# Mutating a nanobody against a bacterial Nudix hydrolase

The target is a bacterial Nudix hydrolase domain-containing protein: MVPISIKGIVFEDHKVWLRKNERKEWELPGGKLDIGEQPEEAVIRELREELGFDVSVIDIVQSHLYTINHPLTQESNVLVVSYLCNLIDKIGEFEVEGEAGKAEFNSFLISNISELNMPQFYKEGIIKAYNINQRLIKKLV

The starting nanobody, numbered sequentially like the target, is: DVQLQESGGGLVQAGGSLRLSCAASGSFSSFYDMGWWRQAPGKEREFVARITRKGRIFLADSVKGRFTISIDSAENTLALQMNRLKPEDTAVYYCFAWKGREYWGQGTQVTVSS

This is the structural model for those sequences.
Amino acid sequence: MVPISIKGIVFEDHKVWLRKNERKEWELPGGKLDIGEQPEEAVIRELREELGFDVSVIDIVQSHLYTINHPLTQESNVLVVSYLCNLIDKIGEFEVEGEAGKAEFNSFLISNISELNMPQFYKEGIIKAYNINQRLIKKLV
Amino acid sequence: DVQLQESGGGLVQAGGSLRLSCAASGSFSSFYDMGWWRQAPGKEREFVARITRKGRIFLADSVKGRFTISIDSAENTLALQMNRLKPEDTAVYYCFAWKGREYWGQGTQVTVSS
């Protein structure tokens, strides 16, 4: 069975929040589905767990079968499903401890993501989500 | 449905310590995160601390370095150790658990006298 990873795309102004993984690649924050969990529930839970972000889901943006050929992880496939999310609130600041405290998170200007060590499909998904998000903001103004 | 019961509140002098506990009718390991919120008179309920099932800890800026959150698996209780208490920590403290929906306790009063 192909593993499924549920990812969230969260913008603050013109920046997107990313996570640096064990392969030293930037990726969208998120993780695996739990038993009995819908994908939208998973992305809300994962962003709360990883970043302390309370979010709502706007729309599905992308599904992509990603093949990992990194020396540390051997060849494998993962289905990545990405959702555009709205940042409602930040619930506390992450306190660094244990293995969870080693995760690196940062936000990057959309104009700068092309230079990141990040798989191309993520870059394409982020740009697509950004265009959707900007159209939604225009309707509110 | 899940029931949460706080204990350990009371009156304490500024600079003192207090330990709050929360018991659940079910296992805390079944929730995605658990924590504490507080409400002072005339104010909105505010976040204090939370711990995820993976052990990640989030704290409000106002309590960093003073409060510690933990889970006691043997007792199936969530704890909040509150040190160097200040009068502005005076509030009703609510136990909170989350698994797609929110579960709240009844609250326990903490009063810090100057």

Every structure and effect here comes from comparing computer predictions of the interface, and none has been measured.

## Trial 1: glutamate in place of Tyr32

Q: What happens when this aromatic residue in the nanobody's CDR1 becomes an acid?

A: The mutation is expected to hurt. Neither version is placed reliably on the target, so contacts cannot say why. The starting design remains the current lead.

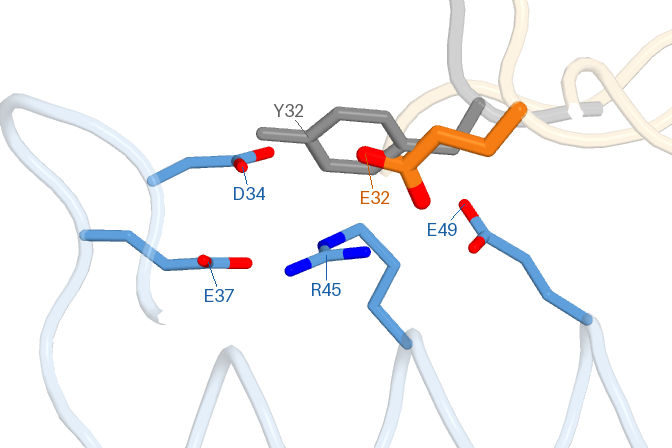
Glutamate (orange) in place of Tyr32 (gray), with target Asp34, Glu37, Arg45 and Glu49 (blue). Dashes in these pictures mark polar contacts in a single prediction; only those that persist from model to model count as bonds in the text.

## Trial 2: glutamine in place of Arg50, valine in place of Arg56

Q: How does the nanobody fare without these positive charges in CDR2?

A: Together the mutations are expected to hurt, and both are dropped. The docking stays uncertain, and their effects cannot be separated.

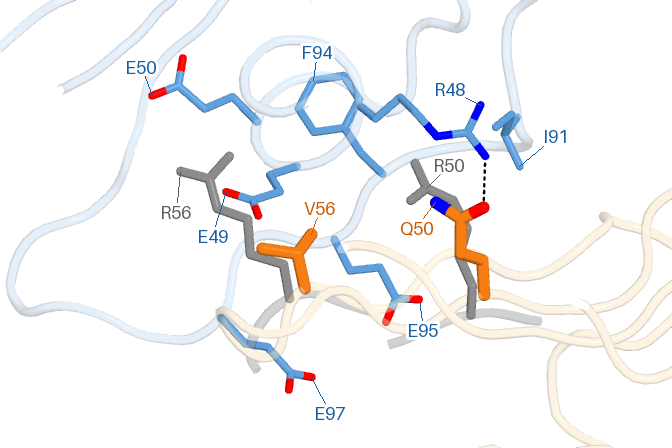
Glutamine and valine in place of Arg50 and Arg56, with target Arg48, Glu49, Ile91 and Phe94.

## Trial 3: serine in place of Gly55

Q: Does adding a small polar side chain to CDR2 matter?

A: It is expected to make little difference. There is still no dependable binding arrangement, and glycine stays.

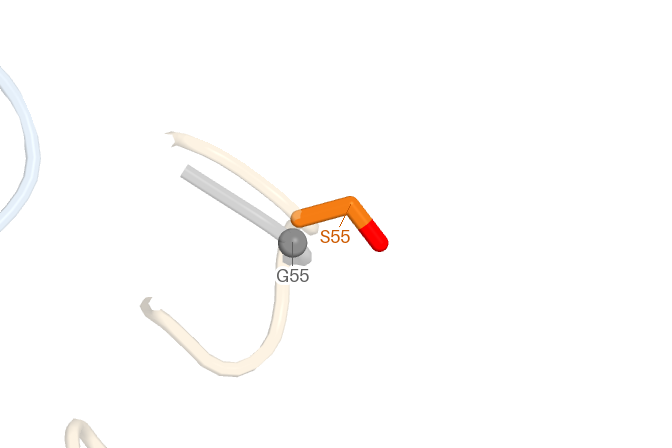
Serine in place of Gly55, with no target residue close enough to draw.

## Trial 4: tryptophan in place of Tyr32, tyrosine in place of Phe58

Q: What about exchanging aromatic rings in CDR1 and CDR2?

A: This pair is expected to hurt and is set aside. One ring grows and the other gains a hydroxyl, but the complex is too uncertain to explain the loss.

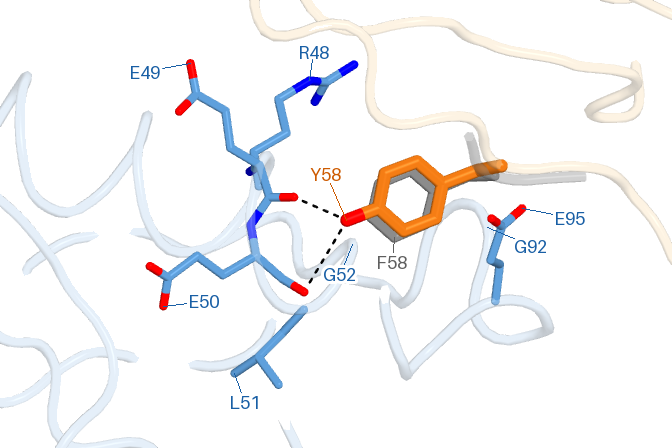
Tyrosine in place of Phe58, with target Glu49, Glu50, Leu51 and Gly52.

## Trial 5: leucine in place of Tyr32, valine in place of Trp98

Q: And if rings in CDR1 and CDR3 give way to smaller aliphatic groups?

A: The swap is expected to hurt, with no trustworthy contacts to show why. The starting design is still the current lead.

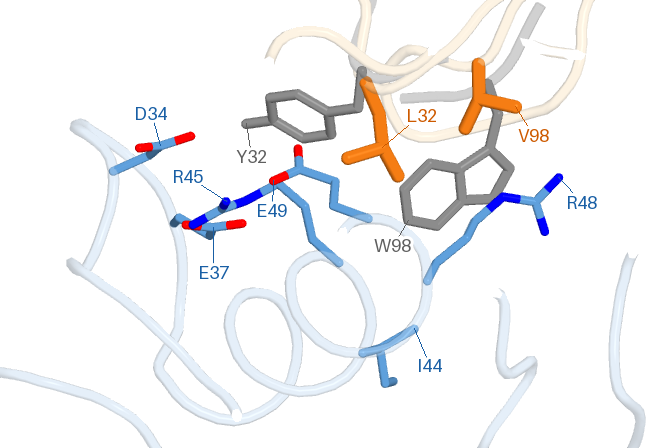
Leucine and valine in place of Tyr32 and Trp98, with target Asp34, Ile44, Arg45 and Arg48.

## Trial 6: glutamate in place of Asp33, leucine in place of Gly100

Q: What follows from a longer acid in CDR1 and a hydrophobic side chain in CDR3?

A: These mutations are expected to help, and they become the current lead. A credible complex now appears. The nanobody's Glu33 forms a salt bridge with target Arg48, while its Leu100 rests against Glu41 and Ile44 on the same target helix. Extra reach at both positions may anchor the nanobody, though neither mutation can be credited alone.

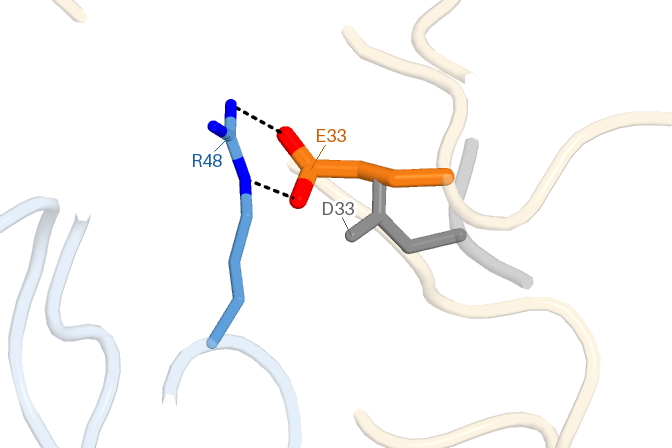
Glutamate in place of Asp33, with target Arg48.

## Trial 7: tryptophan in place of Phe58

Q: What does a larger ring do at this CDR2 position?

A: Tryptophan is expected to help and is carried forward. Phenylalanine lies against target Gly52, Glu93 and Phe94. Tryptophan keeps those neighbours, reaches target Glu50 and Leu51, and hydrogen-bonds to the backbone of target Glu49. Its broader ring probably fills the space between helix end and loop more completely.

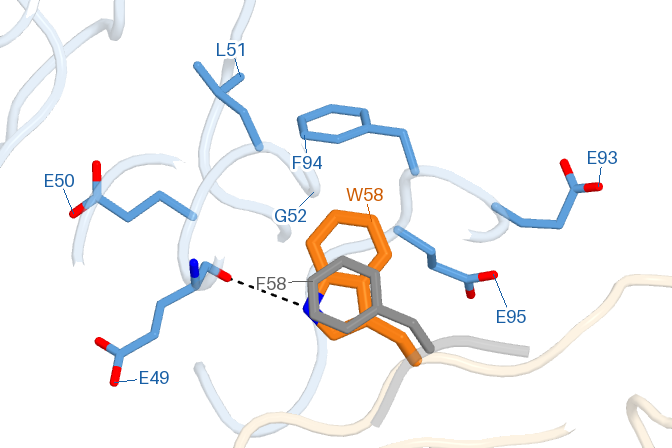
Tryptophan in place of Phe58, with target Glu49 through Gly52, Glu93 and Phe94.

## Trial 8: histidine in place of Arg56

Q: How does a shorter, mostly neutral side chain serve here in CDR2?

A: It is expected to hurt, so arginine stays. Arg56 hydrogen-bonds to the backbone of target Glu49 and Glu50, whereas histidine only grazes Glu49. The nanobody's Trp58 also loses its hydrogen bond. Arginine's length and charge seem suited to this acidic helix end.

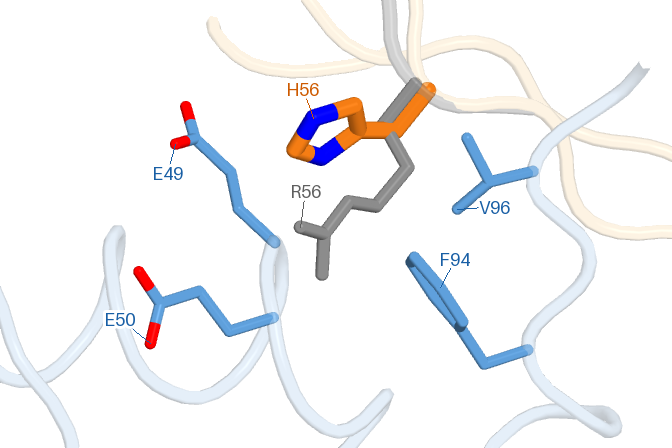
Histidine in place of Arg56, with target Glu49, Glu50 and Phe94.

## Trial 9: alanine in place of Arg50

Q: The nanobody's Arg50, in CDR2, sits near another positive charge, target Arg48. What does trimming it do?

A: The mutation is expected to hurt badly and is discarded. The nanobody no longer settles convincingly on the target. The old contact, an apparent repulsion, does not explain this, which is a warning against judging a residue by one neighbouring charge.

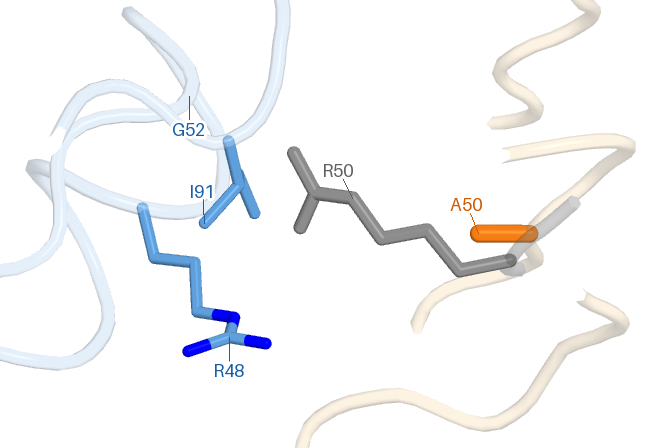
Alanine in place of Arg50, with target Arg48, Gly52 and Ile91.

## Trial 10: glutamate in place of Arg53, tyrosine in place of Arg56

Q: What comes of a charge reversal and a new ring in CDR2?

A: The combination is expected to hurt, leaving the current lead unchanged. Arg53 pairs with target Asp34 while sitting near target Arg45. Glutamate pairs with Arg45 instead, but faces the target's acidic Asp34 and Glu49. Tyrosine lacks Arg56's backbone hydrogen bonds and only brushes target Glu49 and Glu99. Either mutation could be responsible.

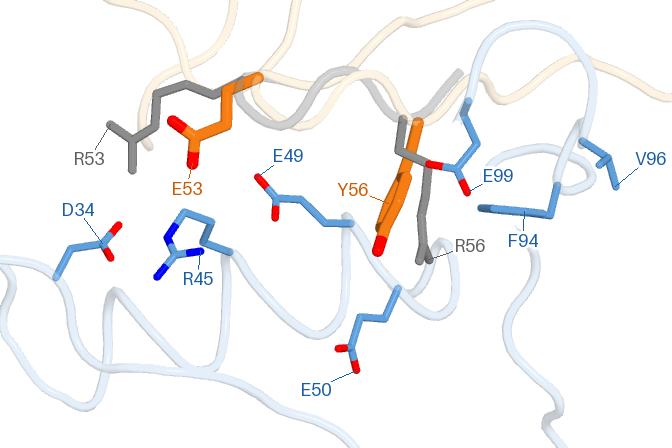
Glutamate and tyrosine in place of Arg53 and Arg56, with target Asp34, Arg45, Glu49 and Glu99.

## Trial 11: proline in place of Leu59, glutamine in place of Leu100

Q: What if one leucine, in CDR2, becomes rigid and another, in CDR3, becomes polar?

A: This is expected to hurt a great deal, and neither is kept. Glutamine holds on to target Glu41 but loses Ile44. Proline trades a faint contact with target Glu93 for one with Glu95, and the nanobody's Trp58 loses its hydrogen bond. Proline restricts the backbone and has no amide hydrogen, which may disturb this stretch.

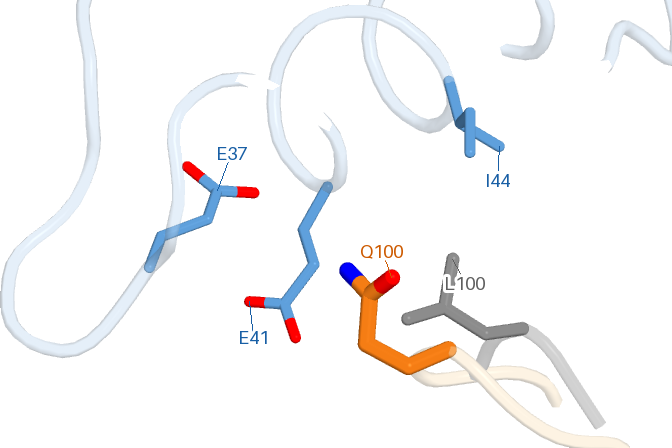
Glutamine in place of Leu100, with target Glu37, Glu41 and Ile44.

## Trial 12: isoleucine in place of Leu59, histidine in place of Leu100

Q: How do a beta-branched residue and a polar ring do at the same positions?

A: They are expected to help, and both join the current lead. Where leucine hardly reaches target Glu93, Ile59 makes a backbone-to-backbone hydrogen bond with it and leans on target Glu95. The nanobody's Ile57 bonds similarly to Glu95, suggesting strand-like pairing, which beta-branched residues favor.

His100 gives up target Ile44, stays against Glu41 and hydrogen-bonds to Glu37. Meanwhile the nanobody's Tyr32 switches its hydrogen bond from target Glu37 to Asp34, and its Trp58 loses the bond to Glu49, which therefore seems dispensable. The gain belongs to the pair.

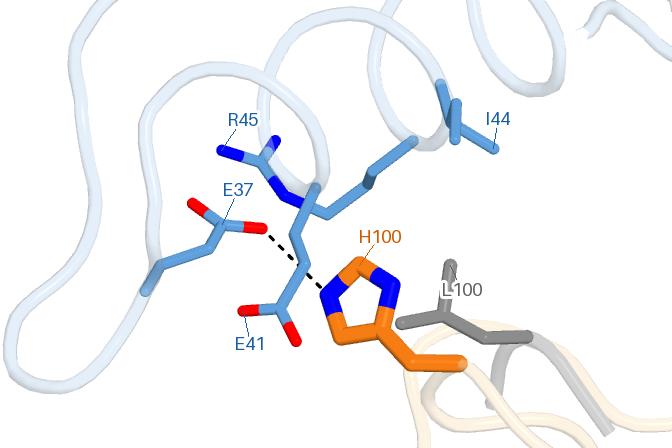
Histidine in place of Leu100, with target Glu37, Glu41, Ile44 and Arg45.

## Trial 13: tryptophan in place of Phe96

Q: What does a bigger ring do at the base of CDR3?

A: The mutation is expected to help and is retained. Both rings only skim target Arg48, so the benefit may be indirect. The nanobody's Glu33 gains close contact with Arg48, its Thr52 gains a hydrogen bond to target Glu49, and its Lys54 lies against Glu49 instead of forming a salt bridge.

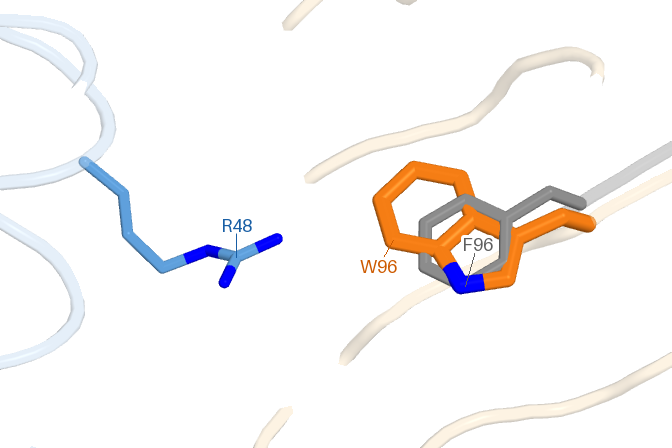
Tryptophan in place of Phe96, with target Arg48.

## Trial 14: histidine in place of Arg56, leucine in place of His100

Q: What happens with histidine in CDR2 and leucine back in CDR3?

A: The pair is expected to hurt severely, and the current lead stands. Arg56 by now forms a salt bridge with target Glu49. Histidine loses it, though it bonds to the backbone of target Gly98. Leucine regains target Ile44 but forfeits the bond to Glu37.

Elsewhere, the nanobody's Lys64 loses its salt bridge with target Glu93, and its Trp98 leaves target Arg45. New salt bridges from its Lys54 to target Glu46 and Glu49 apparently cannot compensate.

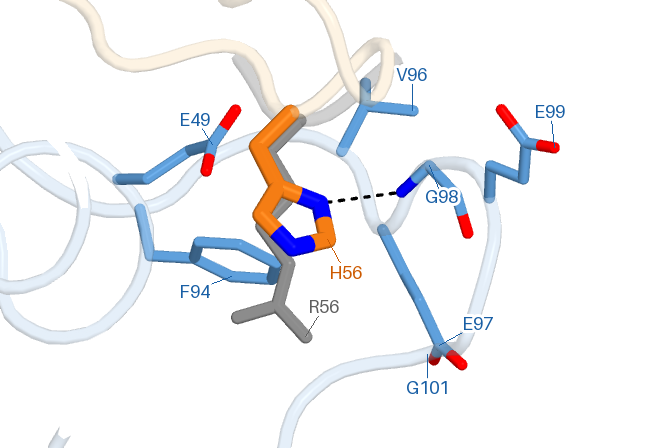
Histidine in place of Arg56, with target Glu49, Phe94 and Gly98.

## Trial 15: glutamate in place of Arg56, lysine in place of Ile59

Q: What if CDR2 carries an acid at 56 and a base at 59?

A: These mutations are expected to hurt and are not adopted. Lysine preserves the backbone bond to target Glu93 and adds a salt bridge with Glu95. Glutamate keeps contact with target Phe94 but loses Glu49. The nanobody's Thr52 also lets go of Glu49, while its Arg53 and Lys54 pair with it. An acid amid target glutamates is the likelier liability, though it is not tested alone.

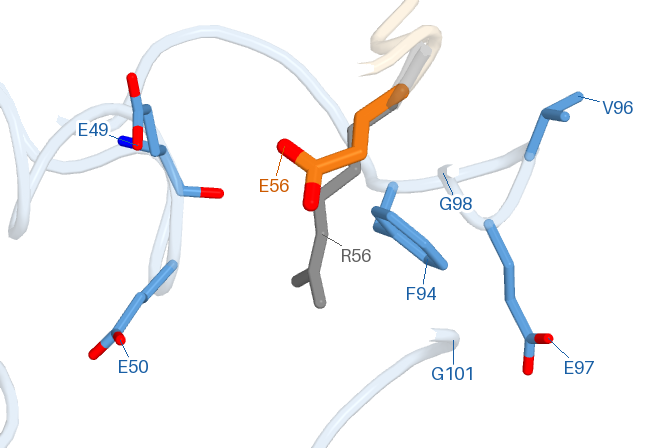
Glutamate in place of Arg56, with target Glu49, Glu50, Phe94 and Glu97.

## What the target wants

The best design comes from trial 13: DVQLQESGGGLVQAGGSLRLSCAASGSFSSFYEMGWWRQAPGKEREFVARITRKGRIWIADSVKGRFTISIDSAENTLALQMNRLKPEDTAVYYCWAWKHREYWGQGTQVTVSS

It carries Glu33, Trp58, Ile59, Trp96 and His100 and is predicted to be far better than the start, with moderate confidence in its interface.

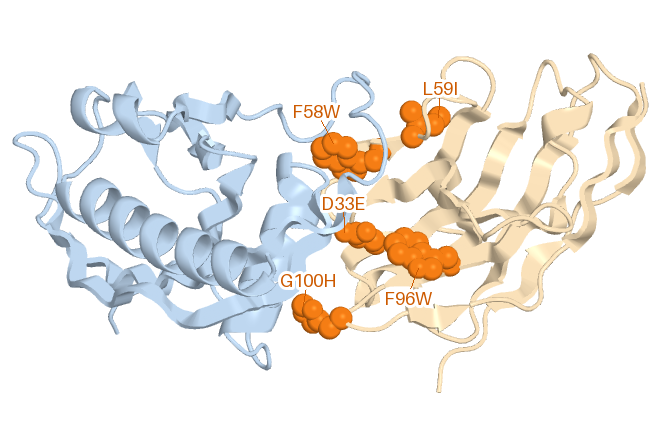
The final complex, target pale blue and nanobody pale orange, with mutated side chains as orange spheres.

Along the target's helix, the predictions favor glutamate at nanobody position 33 to pair with Arg48, and tryptophan at 98 against Ile44, Arg45 and Arg48. Tryptophan at 96 seems to support this arrangement indirectly. Nearby, the hydrogen-bonding rings of Tyr32 and His100 meet target Asp34 and Glu37, respectively.

At the helix end and the neighbouring loop, they favor a broad ring at nanobody position 58, arginine at 56 facing target Glu49, and isoleucines at 57 and 59, whose backbones pair with target Glu95 and Glu93. The nanobody's Arg50 bonds to the backbone of target Ile91, and its framework adds Phe47 against Ile91 and Lys64 paired with Glu93.

The predictions argue against trimming Arg50 or replacing Arg56 or Tyr32. They also caution against proline at 59 and glutamate at 53, although each appears only alongside another mutation.